This site asked a binder to cover exposed aromatic and aliphatic side chains while also accommodating the serine hydroxyls and clustered carboxylates around them. The target was NACHT, LRR and PYD domains-containing protein 1b allele 4-like from Polypterus senegalus, possibly a single domain of it, and the binder was an antibody Fv.

Target sequence: MPHCSLSDCGLTSGCSSSLSSVLSSPHSQLTELILSINKLGDSGARQLHEGLRTPNCKLKTLWLQFNEVSESEKKNLRSLQEELNRTGRQVIISTEED

Starting Fv: VH: QVQLQQSGAELVKPGASVKLSCTPSGFSGNAYLLQWVKQRPEQGLEWIGRILPAKDKIKYDPKFQGKATITADTSSNTAYLQLSSLTSEDTAVYYCASIYFLSPALFFIQYWGQGTTVTVSS VL: DIEMTQSPSSLGVSVGEKVTMSCKSSQNLFDEEIQKNRLAWYQQKPGQSPKLLIYWASNRYSGVPDRFTGTGSGTDFTLTISSVKAEDLAVYYCQQNLNGLYTFGAGTKLELK

In silico complex, binder last:
């Protein structure tokens, strides 16, 4: 499925390594992932950050609203988005709650 | 099926308060952002505010600060809109509405209740 | 505050005609973070609650017929009904959600002749 939503699933940073592995898999068809309203935190955000960097990642949009991510880590995710876009990957990583 | 069931019509006097309720069903967990929208007779739609019940995060349109109070009770799975110091300007249909985070239409209202008519009469 | 101006306020048409209505925003609705215009269209038939038609300016919501098309970007947006049906009698509202505050236009009332 190119679209998956796991919003309000009680996901914590422990789940982020599994999600990161899905993103880095050459077999994944996922282009949009909605993780809103979970508890991933900064640790979870950093793990997803690593999955997004892999060359096999096909994700174009990641929604992370309401995940207890600090402003510092939101800034890191913004920088990642800019970096990936400079390399020709058109990726949106949104933590906007508004 | 996702549904937003609203409480019945209210006839109230100026100066009083009223508390309207909305009970969502068919959503997965609490993955929704619940909205309140006002529509005066023969007029358009005005957004009042919203609540994320899962995190108890509330936001209001500045016009409704002090007029409206939005709450949710997760034990009863019910959201509320309280309107205070009622005047004739508060006579309207009040909609409960929602954004569902399992839908690709994120940030946009996808589901609407049937509306609750509030009539403020002297 | 972002103001949303819809025109015309009402519009009379015959079944089968093409209808175009305008929505203009006082501010650019393009969200740089998500690369999308924060604009939706809603339909409200007489005696009914509103229903979502179009989100992100041009995406049809589930179950919306393909005769409904949203176009535009920035400050100027258009809803087009390619061939009006009797069931399309309604008021159509545009709505912005930039910065988490929601503003509806005053609506365009579609009336069948």
């Amino acid at each position: 499925m190119p679209h998956c939503s796991l919003s309000d699933c009680g996901l914590t940073s422990g789940c982020s390594s599994s999600l990161s592995s899905v993103l880095s898999s050459p077999h994944s068809q996922l282009t949009e992932l909605i993780l809103s309203i979970n508890k991933l935190g900064d640790s979870g955000a950093r793990q997803l950050h690593e999955g997004l960097r892999t060359p096999n990642c096909k994700l174009k949009t990641l929604w992370l609203q309401f995940n207890e991510v600090s402003e510092s880590e939101k800034k890191n995710l913004r920088s990642l988005q800019e970096e990936l876009n400079r390399t020709g990957r058109q990726v949106i990583i949104s933590t906007e709650e508004d | 099926q996702v549904q937003l069931q609203q409480s019945g019509a209210e006839l109230v006097k100026p100066g009083a308060s009223v508390k309207l309720s909305c009970t969502p069903s068919g959503f997965s967990g609490n993955a929704y952002l619940l909205q309140w929208v006002k529509q005066r007779p023969e007029q358009g739609l005005e957004w009042i505010g919203r609540i994320l019940p899962a995190k108890d995060k509330i936001k209001y349109d500045p016009k409704f600060q002090g007029k409206a109070t939005i709450t949710a009770d997760t034990s009863s799975n019910t959201a509320y809109l309280q309107l205070s110091s009622l005047t004739s300007e508060d006579t309207a249909v009040y909609y409960c509405a929602s954004i569902y985070f399992l839908s690709p239409a994120l940030f946009f209202i996808q589901y609407w209740g049937q509306g609750t008519t509030v009539t403020v009469s002297s | 505050d972002i103001e949303m101006t819809q025109s015309p306020s009402s519009l009379g048409v015959s079944v089968g005609e093409k209808v175009t209505m305008s929505c203009k925003s006082s501010q650019n609705l393009f969200d740089e973070e998500i690369q999308k215009n924060r604009l939706a269209w809603y339909q409200q038939k007489p005696g009914q609650s509103p229903k979502l038609l179009i989100y992100w300016a041009s995406n049809r919501y589930s179950g919306v017929p393909d005769r409904f098309t949203g176009t535009g970007s920035g400050t100027d947006f258009t809803l087009t009904i390619s061939s009006v049906k009797a069931e399309d009698l309604a008021v159509y509202y545009c709505q912005q959600n930039l910065n988490g505050l929601y503003t509806f236009g005053a609506g365009t009332k579609l009336e069948l002749k």

All structures and effects on binding were computed predictions, not measurements. H: and L: mark heavy- and light-chain residues, target residues have no prefix, and numbering is sequential along each chain. Each mutant was built on and compared with the reference, the best design up to that point.

## Mutant 1

H:L102N, in CDR-H3, improved predicted binding and was carried forward. Leucine had simply rested against S5. Asparagine kept that contact and hydrogen-bonded to the side chain and backbone of S7, suggesting that a polar group suited this serine-rich edge. The gain came despite the loss of the salt bridge between L:R38 and E96.

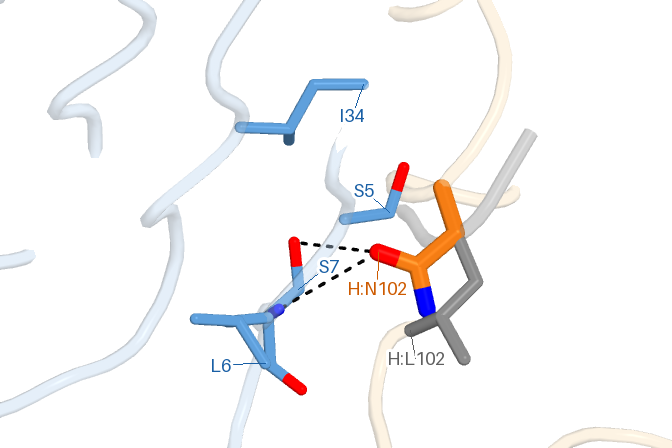
H:L102N beside target S5, L6, S7 and I34, with the old side chain gray, the new one orange and target residues blue. The close-ups each come from a single predicted structure, whose polar contacts are dashed; a bond that most other predictions lack is treated as absent in the text.

## Mutant 2

H:N102H, L:E33Y and L:Q35R together came out ahead in the prediction and became the reference. Histidine lay against S5 and S7, now hydrogen-bonding to S5. L:Y33 gave up the glutamate's hydrogen bonds to S94 and E96, but removed a negative charge near E96 and settled against R78. L:R35 only grazed the target, and the L:R38 salt bridge returned. Relief of charge repulsion plausibly helped, although no substitution was isolated.

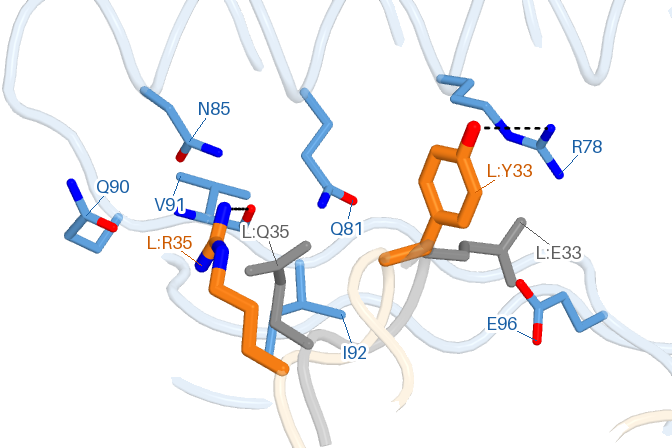
L:E33Y and L:Q35R with target R78, Q81, N85, I92 and E96.

## Mutant 3

L:G100K, in CDR-L3, left predicted binding essentially unchanged and was not kept. Where glycine had hardly reached D98, lysine lay against it and formed a salt bridge with E96. The cost of desolvating and ordering a flexible side chain may have cancelled the attraction.

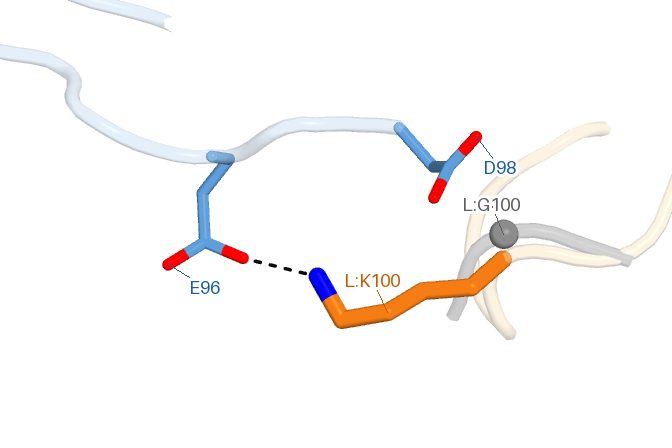
L:G100K with target E96 and D98.

## Mutant 4

The combination of H:Y32W, H:L52R and L:Y33F was disfavored by the calculation. H:L52 had covered both I37 and F66, whereas arginine retained only F66, and nearby H:K55 lost its contacts with I37, F66 and the N38 backbone. H:W32 found no stable partner, and L:F33 preserved the tyrosine's contacts. Disturbance of CDR-H2 over the hydrophobic patch was therefore the likeliest cause.

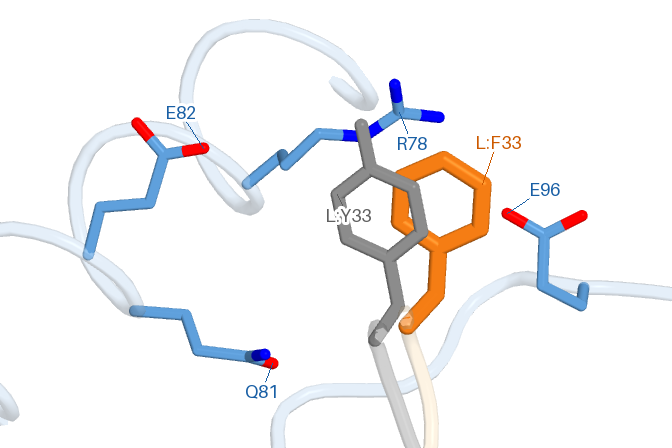
L:Y33F with target R78, Q81, E82 and E96.

## Mutant 5

With H:L106W, H:F107A and L:Y33R, predicted binding stayed about level, and the reference stood. The pose shifted. Alanine lost the phenylalanine's contacts with W63, Q65, E96 and D98, but H:W106 covered W63 and E96, perhaps replacing the missing ring. L:R33 paired with E96 while sitting close to the like charge of R78.

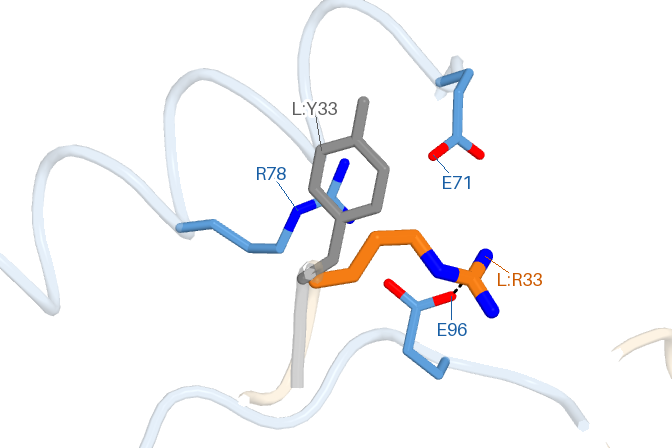
L:Y33R with target E71, R78 and E96, the old binder laid onto the new pose.

## Mutant 6

H:G29N, H:K55S and H:F101S were jointly predicted to impair binding. H:S55 lost everything the lysine had supplied: nonpolar contact with I37 and F66, a hydrogen bond to the N38 backbone and a salt bridge with E68. H:S101 only skimmed the surface, where phenylalanine had covered S36, I37 and F66. New hydrogen bonds from H:N29 to the S7 and D8 backbone apparently could not compensate.

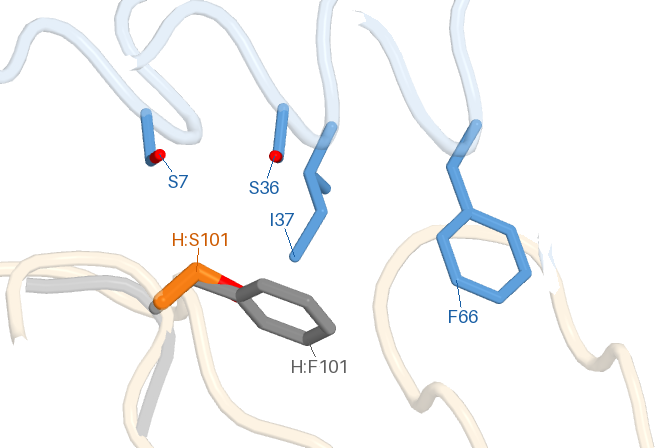
H:F101S with target S7, S36, I37 and F66.

## Mutant 7

L:R35W made no appreciable difference to predicted binding and was dropped. Tryptophan, like arginine, only brushed Q81 and N85. Tolerance of such different side chains suggested a peripheral position.

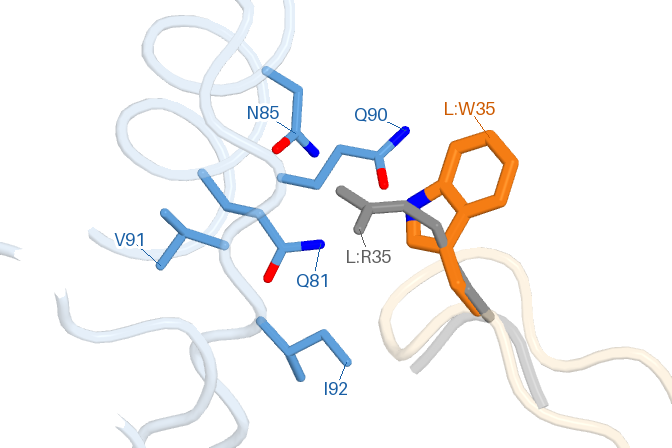
L:R35W with target Q81, N85, Q90, V91 and I92.

## Mutant 8

The mutant carrying H:R50E, H:F101G and H:H102S was predicted to bind far more weakly. It could not be placed reliably on the target, so only the old contacts offered clues. A carboxylate replaced the arginine paired with D98, the ring over S36, I37 and F66 disappeared, and the side chain against S5 and S7 shrank. Any of these could have contributed.

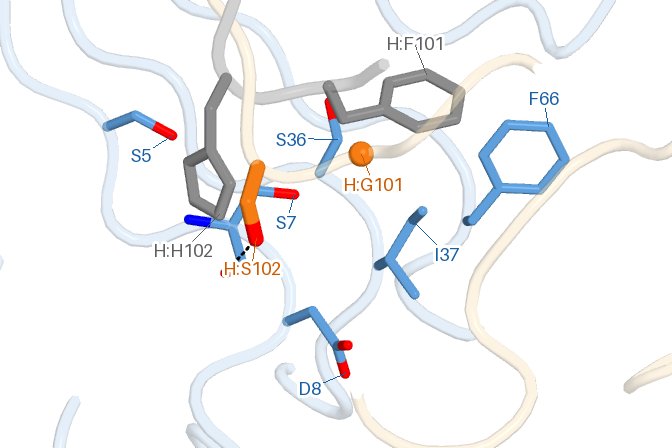
H:F101G and H:H102S with target S5, S7, D8, S36, I37 and F66.

## Mutant 9

H:S28G, H:G29L and H:F107L came out behind in the prediction. Neither new CDR-H1 residue engaged the target, although neighboring H:N30 lost its backbone hydrogen bond to D8. H:L107 kept W63 but no longer reached Q65, E96 or D98. Either loop could have been responsible.

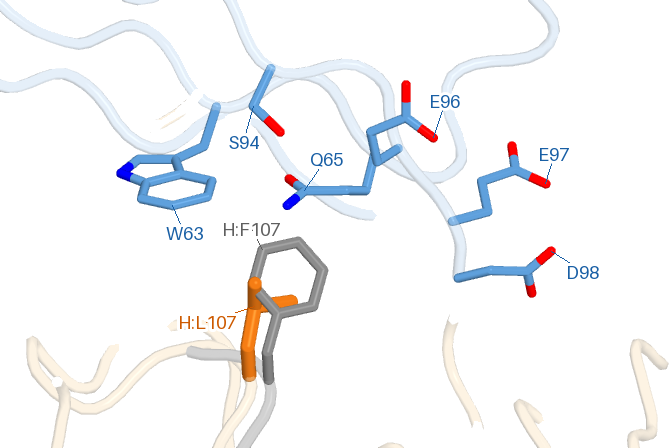
H:F107L with target W63, Q65, E96 and D98.

## Mutant 10

On its own, H:F107I reduced predicted binding. Isoleucine, like leucine, held only W63, and L:R38 lost its links to E96 and D98. A broad aromatic face seemed to span this surface better than an aliphatic group. Alanine had been tolerated here in mutant 5, but with a tryptophan next door and a shifted pose.

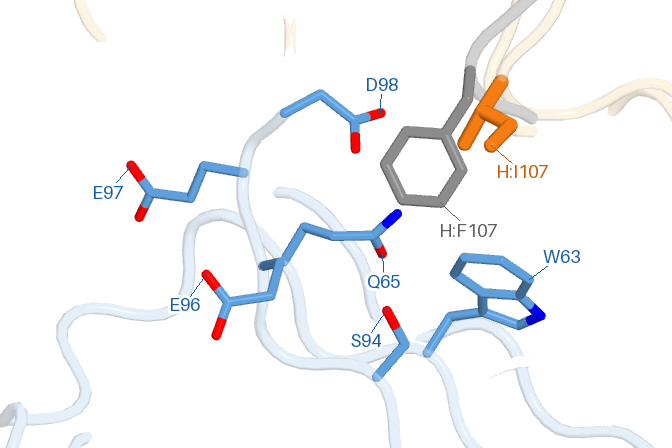
H:F107I with target W63, Q65, E96 and D98.

## Mutant 11

H:F101Y, L:I34L and L:A57G were favored by the calculation, and all were carried forward. H:Y101 kept the backbone hydrogen bonds to S5 and S7 and contact with S36 and I37, though not F66. L:L34 lost contact with W63, and L:G57 remained off the interface. The visible gains were at the unchanged L:Y33, which now lay against Q81 and added hydrogen bonds to Q81 and the I93 backbone. The benefit may thus have been indirect, and could not be assigned to one substitution.

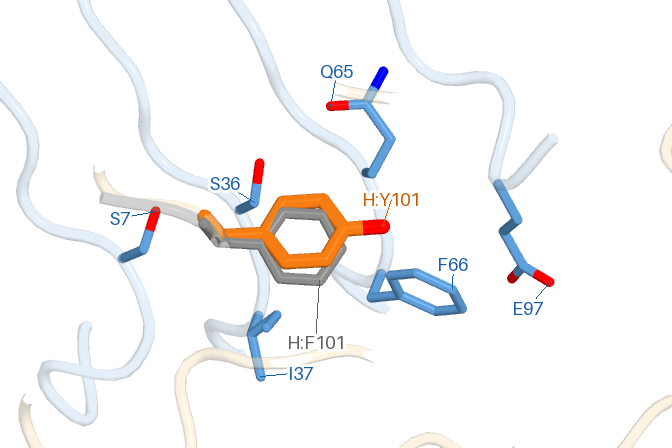
H:F101Y with target S7, S36, I37, Q65, F66 and E97.

## Mutant 12

H:G29N alone left predicted binding about the same and was not retained. Glycine had scarcely met D8, whereas asparagine hydrogen-bonded to the S7 and D8 backbone, perhaps merely replacing bonds to water. Although the reference had since changed, this pointed to the serine substitutions as the liability in mutant 6.

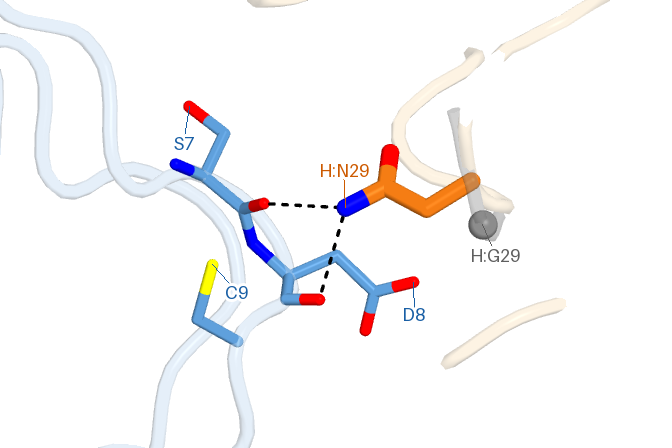
H:G29N with target S7, D8 and C9.

## Mutant 13

H:N30R, L:K36R and L:Y102R finished roughly even with the reference in the prediction and were not adopted. In a shifted pose, L:R36 reached T61 and W63, and L:R102 formed a salt bridge with D98. Meanwhile H:R30 lacked the asparagine's backbone bond to D8, and H:L52 left I37 and F66. Light-chain gains appeared to be offset by heavy-chain losses.

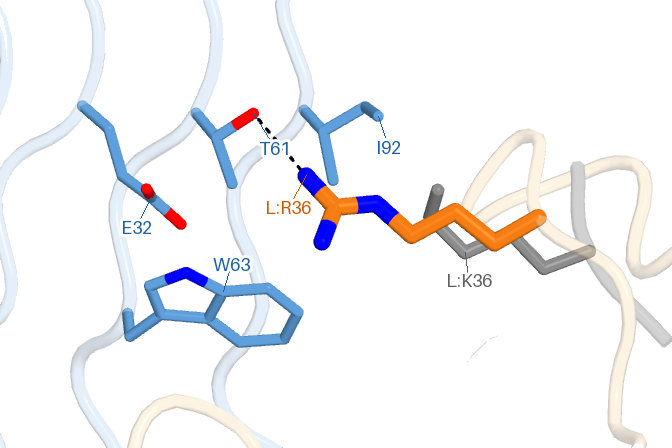
L:K36R with target E32, T61, W63 and I92.

## Mutant 14

Combining H:K55R, H:Y101W and L:Y33R reduced predicted binding. H:R55 hydrogen-bonded to the target backbone but lacked the lysine's E68 salt bridge and nonpolar contacts. L:R33 traded the tyrosine's fit against Q81 and I93 for a salt bridge with E96, again near the positive R78. H:W101 added contact with Q65 and F66 but lost the backbone bond to S5, and its own effect remained unresolved.

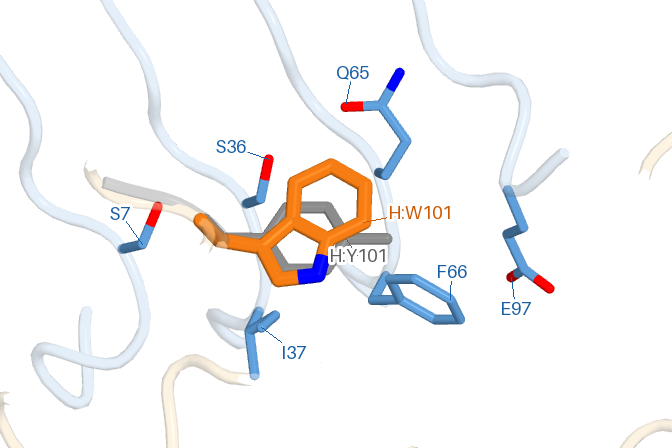
H:Y101W with target S7, S36, I37, Q65, F66 and E97.

## Mutant 15

H:G29D, H:L52F and L:L34V came out far behind in the prediction. Aspartate placed a negative charge against D8. H:F52 still covered I37 and F66, but H:K55 lost I37 and the N38 backbone, and H:Y101 lost its bond to S5. L:V34 gained contact with W63 and I92. Charge repulsion and crowding in CDR-H2 were plausible causes that could not be separated.

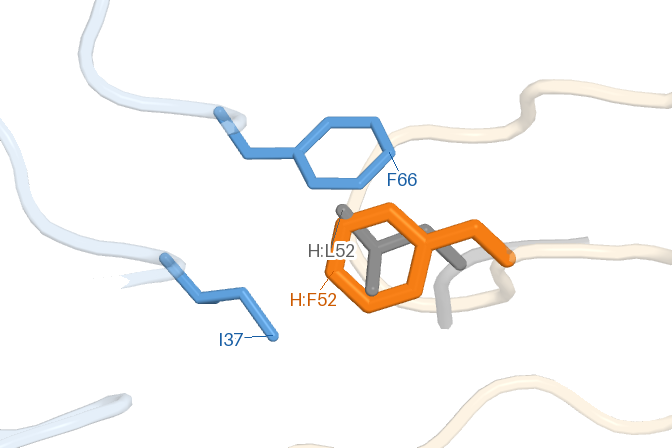
H:L52F with target I37 and F66.

## Mutant 16

Together, H:G29Y, H:K59W and H:Y101N were predicted to impair binding severely. Tryptophan touched D98 but could not replace the lysine's salt bridge, and in the shifted pose H:R50 lost its bridge to D98 too. H:N101 made backbone hydrogen bonds without covering I37, while H:Y29 found no lasting contact. Losing charge pairing and hydrophobic cover at once probably explained the large drop.

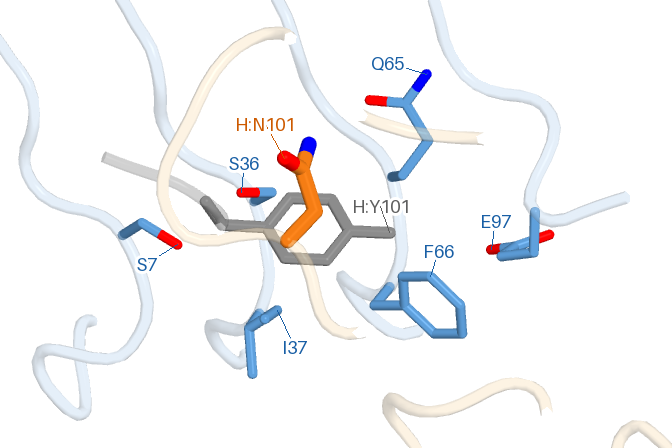
H:Y101N with target S7, S36, I37, Q65, F66 and E97.

## The resulting design

The best design was mutant 11, which carried H:F101Y, H:L102H, L:E33Y, L:I34L, L:Q35R and L:A57G relative to the start. It was predicted to bind far more tightly than the starting Fv, with a confidently modelled interface.

Final Fv: VH: QVQLQQSGAELVKPGASVKLSCTPSGFSGNAYLLQWVKQRPEQGLEWIGRILPAKDKIKYDPKFQGKATITADTSSNTAYLQLSSLTSEDTAVYYCASIYYHSPALFFIQYWGQGTTVTVSS VL: DIEMTQSPSSLGVSVGEKVTMSCKSSQNLFDEYLRKNRLAWYQQKPGQSPKLLIYWGSNRYSGVPDRFTGTGSGTDFTLTISSVKAEDLAVYYCQQNLNGLYTFGAGTKLELK

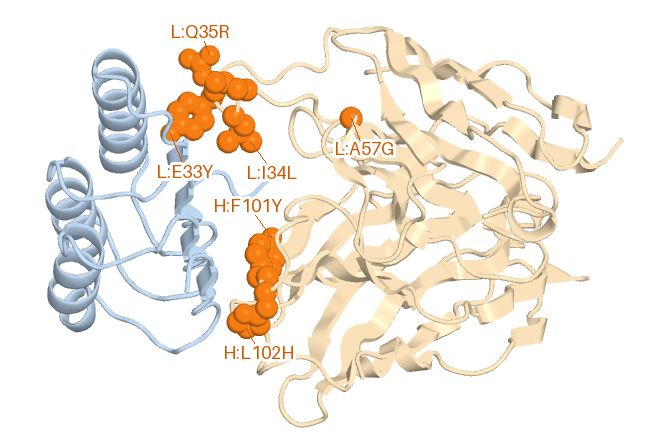
The whole final complex, with the target pale blue, the binder pale orange and side chains that differ from the start as orange spheres.

## What the target wanted

In CDR-H3, the predictions favored an aromatic residue at H:101 over S36 and I37, a hydrogen-bonding asparagine or histidine at H:102 beside S5 and S7, and phenylalanine at H:107 across W63 and Q65, with H:L106 alongside. Of these preferences, only those at H:102 and H:107 had support from single substitutions.

In CDR-H2, the favored designs kept H:L52 and H:K55 over I37 and F66, with H:K55 paired to E68, H:K57 to E97, and H:R50 and H:K59 to D98. On the light chain they favored a neutral tyrosine at L:33, against R78, Q81 and I93.

The calculation disfavored aliphatic replacement of H:F107 without a neighboring ring, along with combinations that shrank H:101, replaced the basic CDR-H2 residues, enlarged H:L52 or put an acid beside D8. Extra salt bridges and hydrogen bonds at the rim brought no clear predicted gain, so the predictions favored preserving the hydrophobic cover and existing charge pairs over adding peripheral contacts.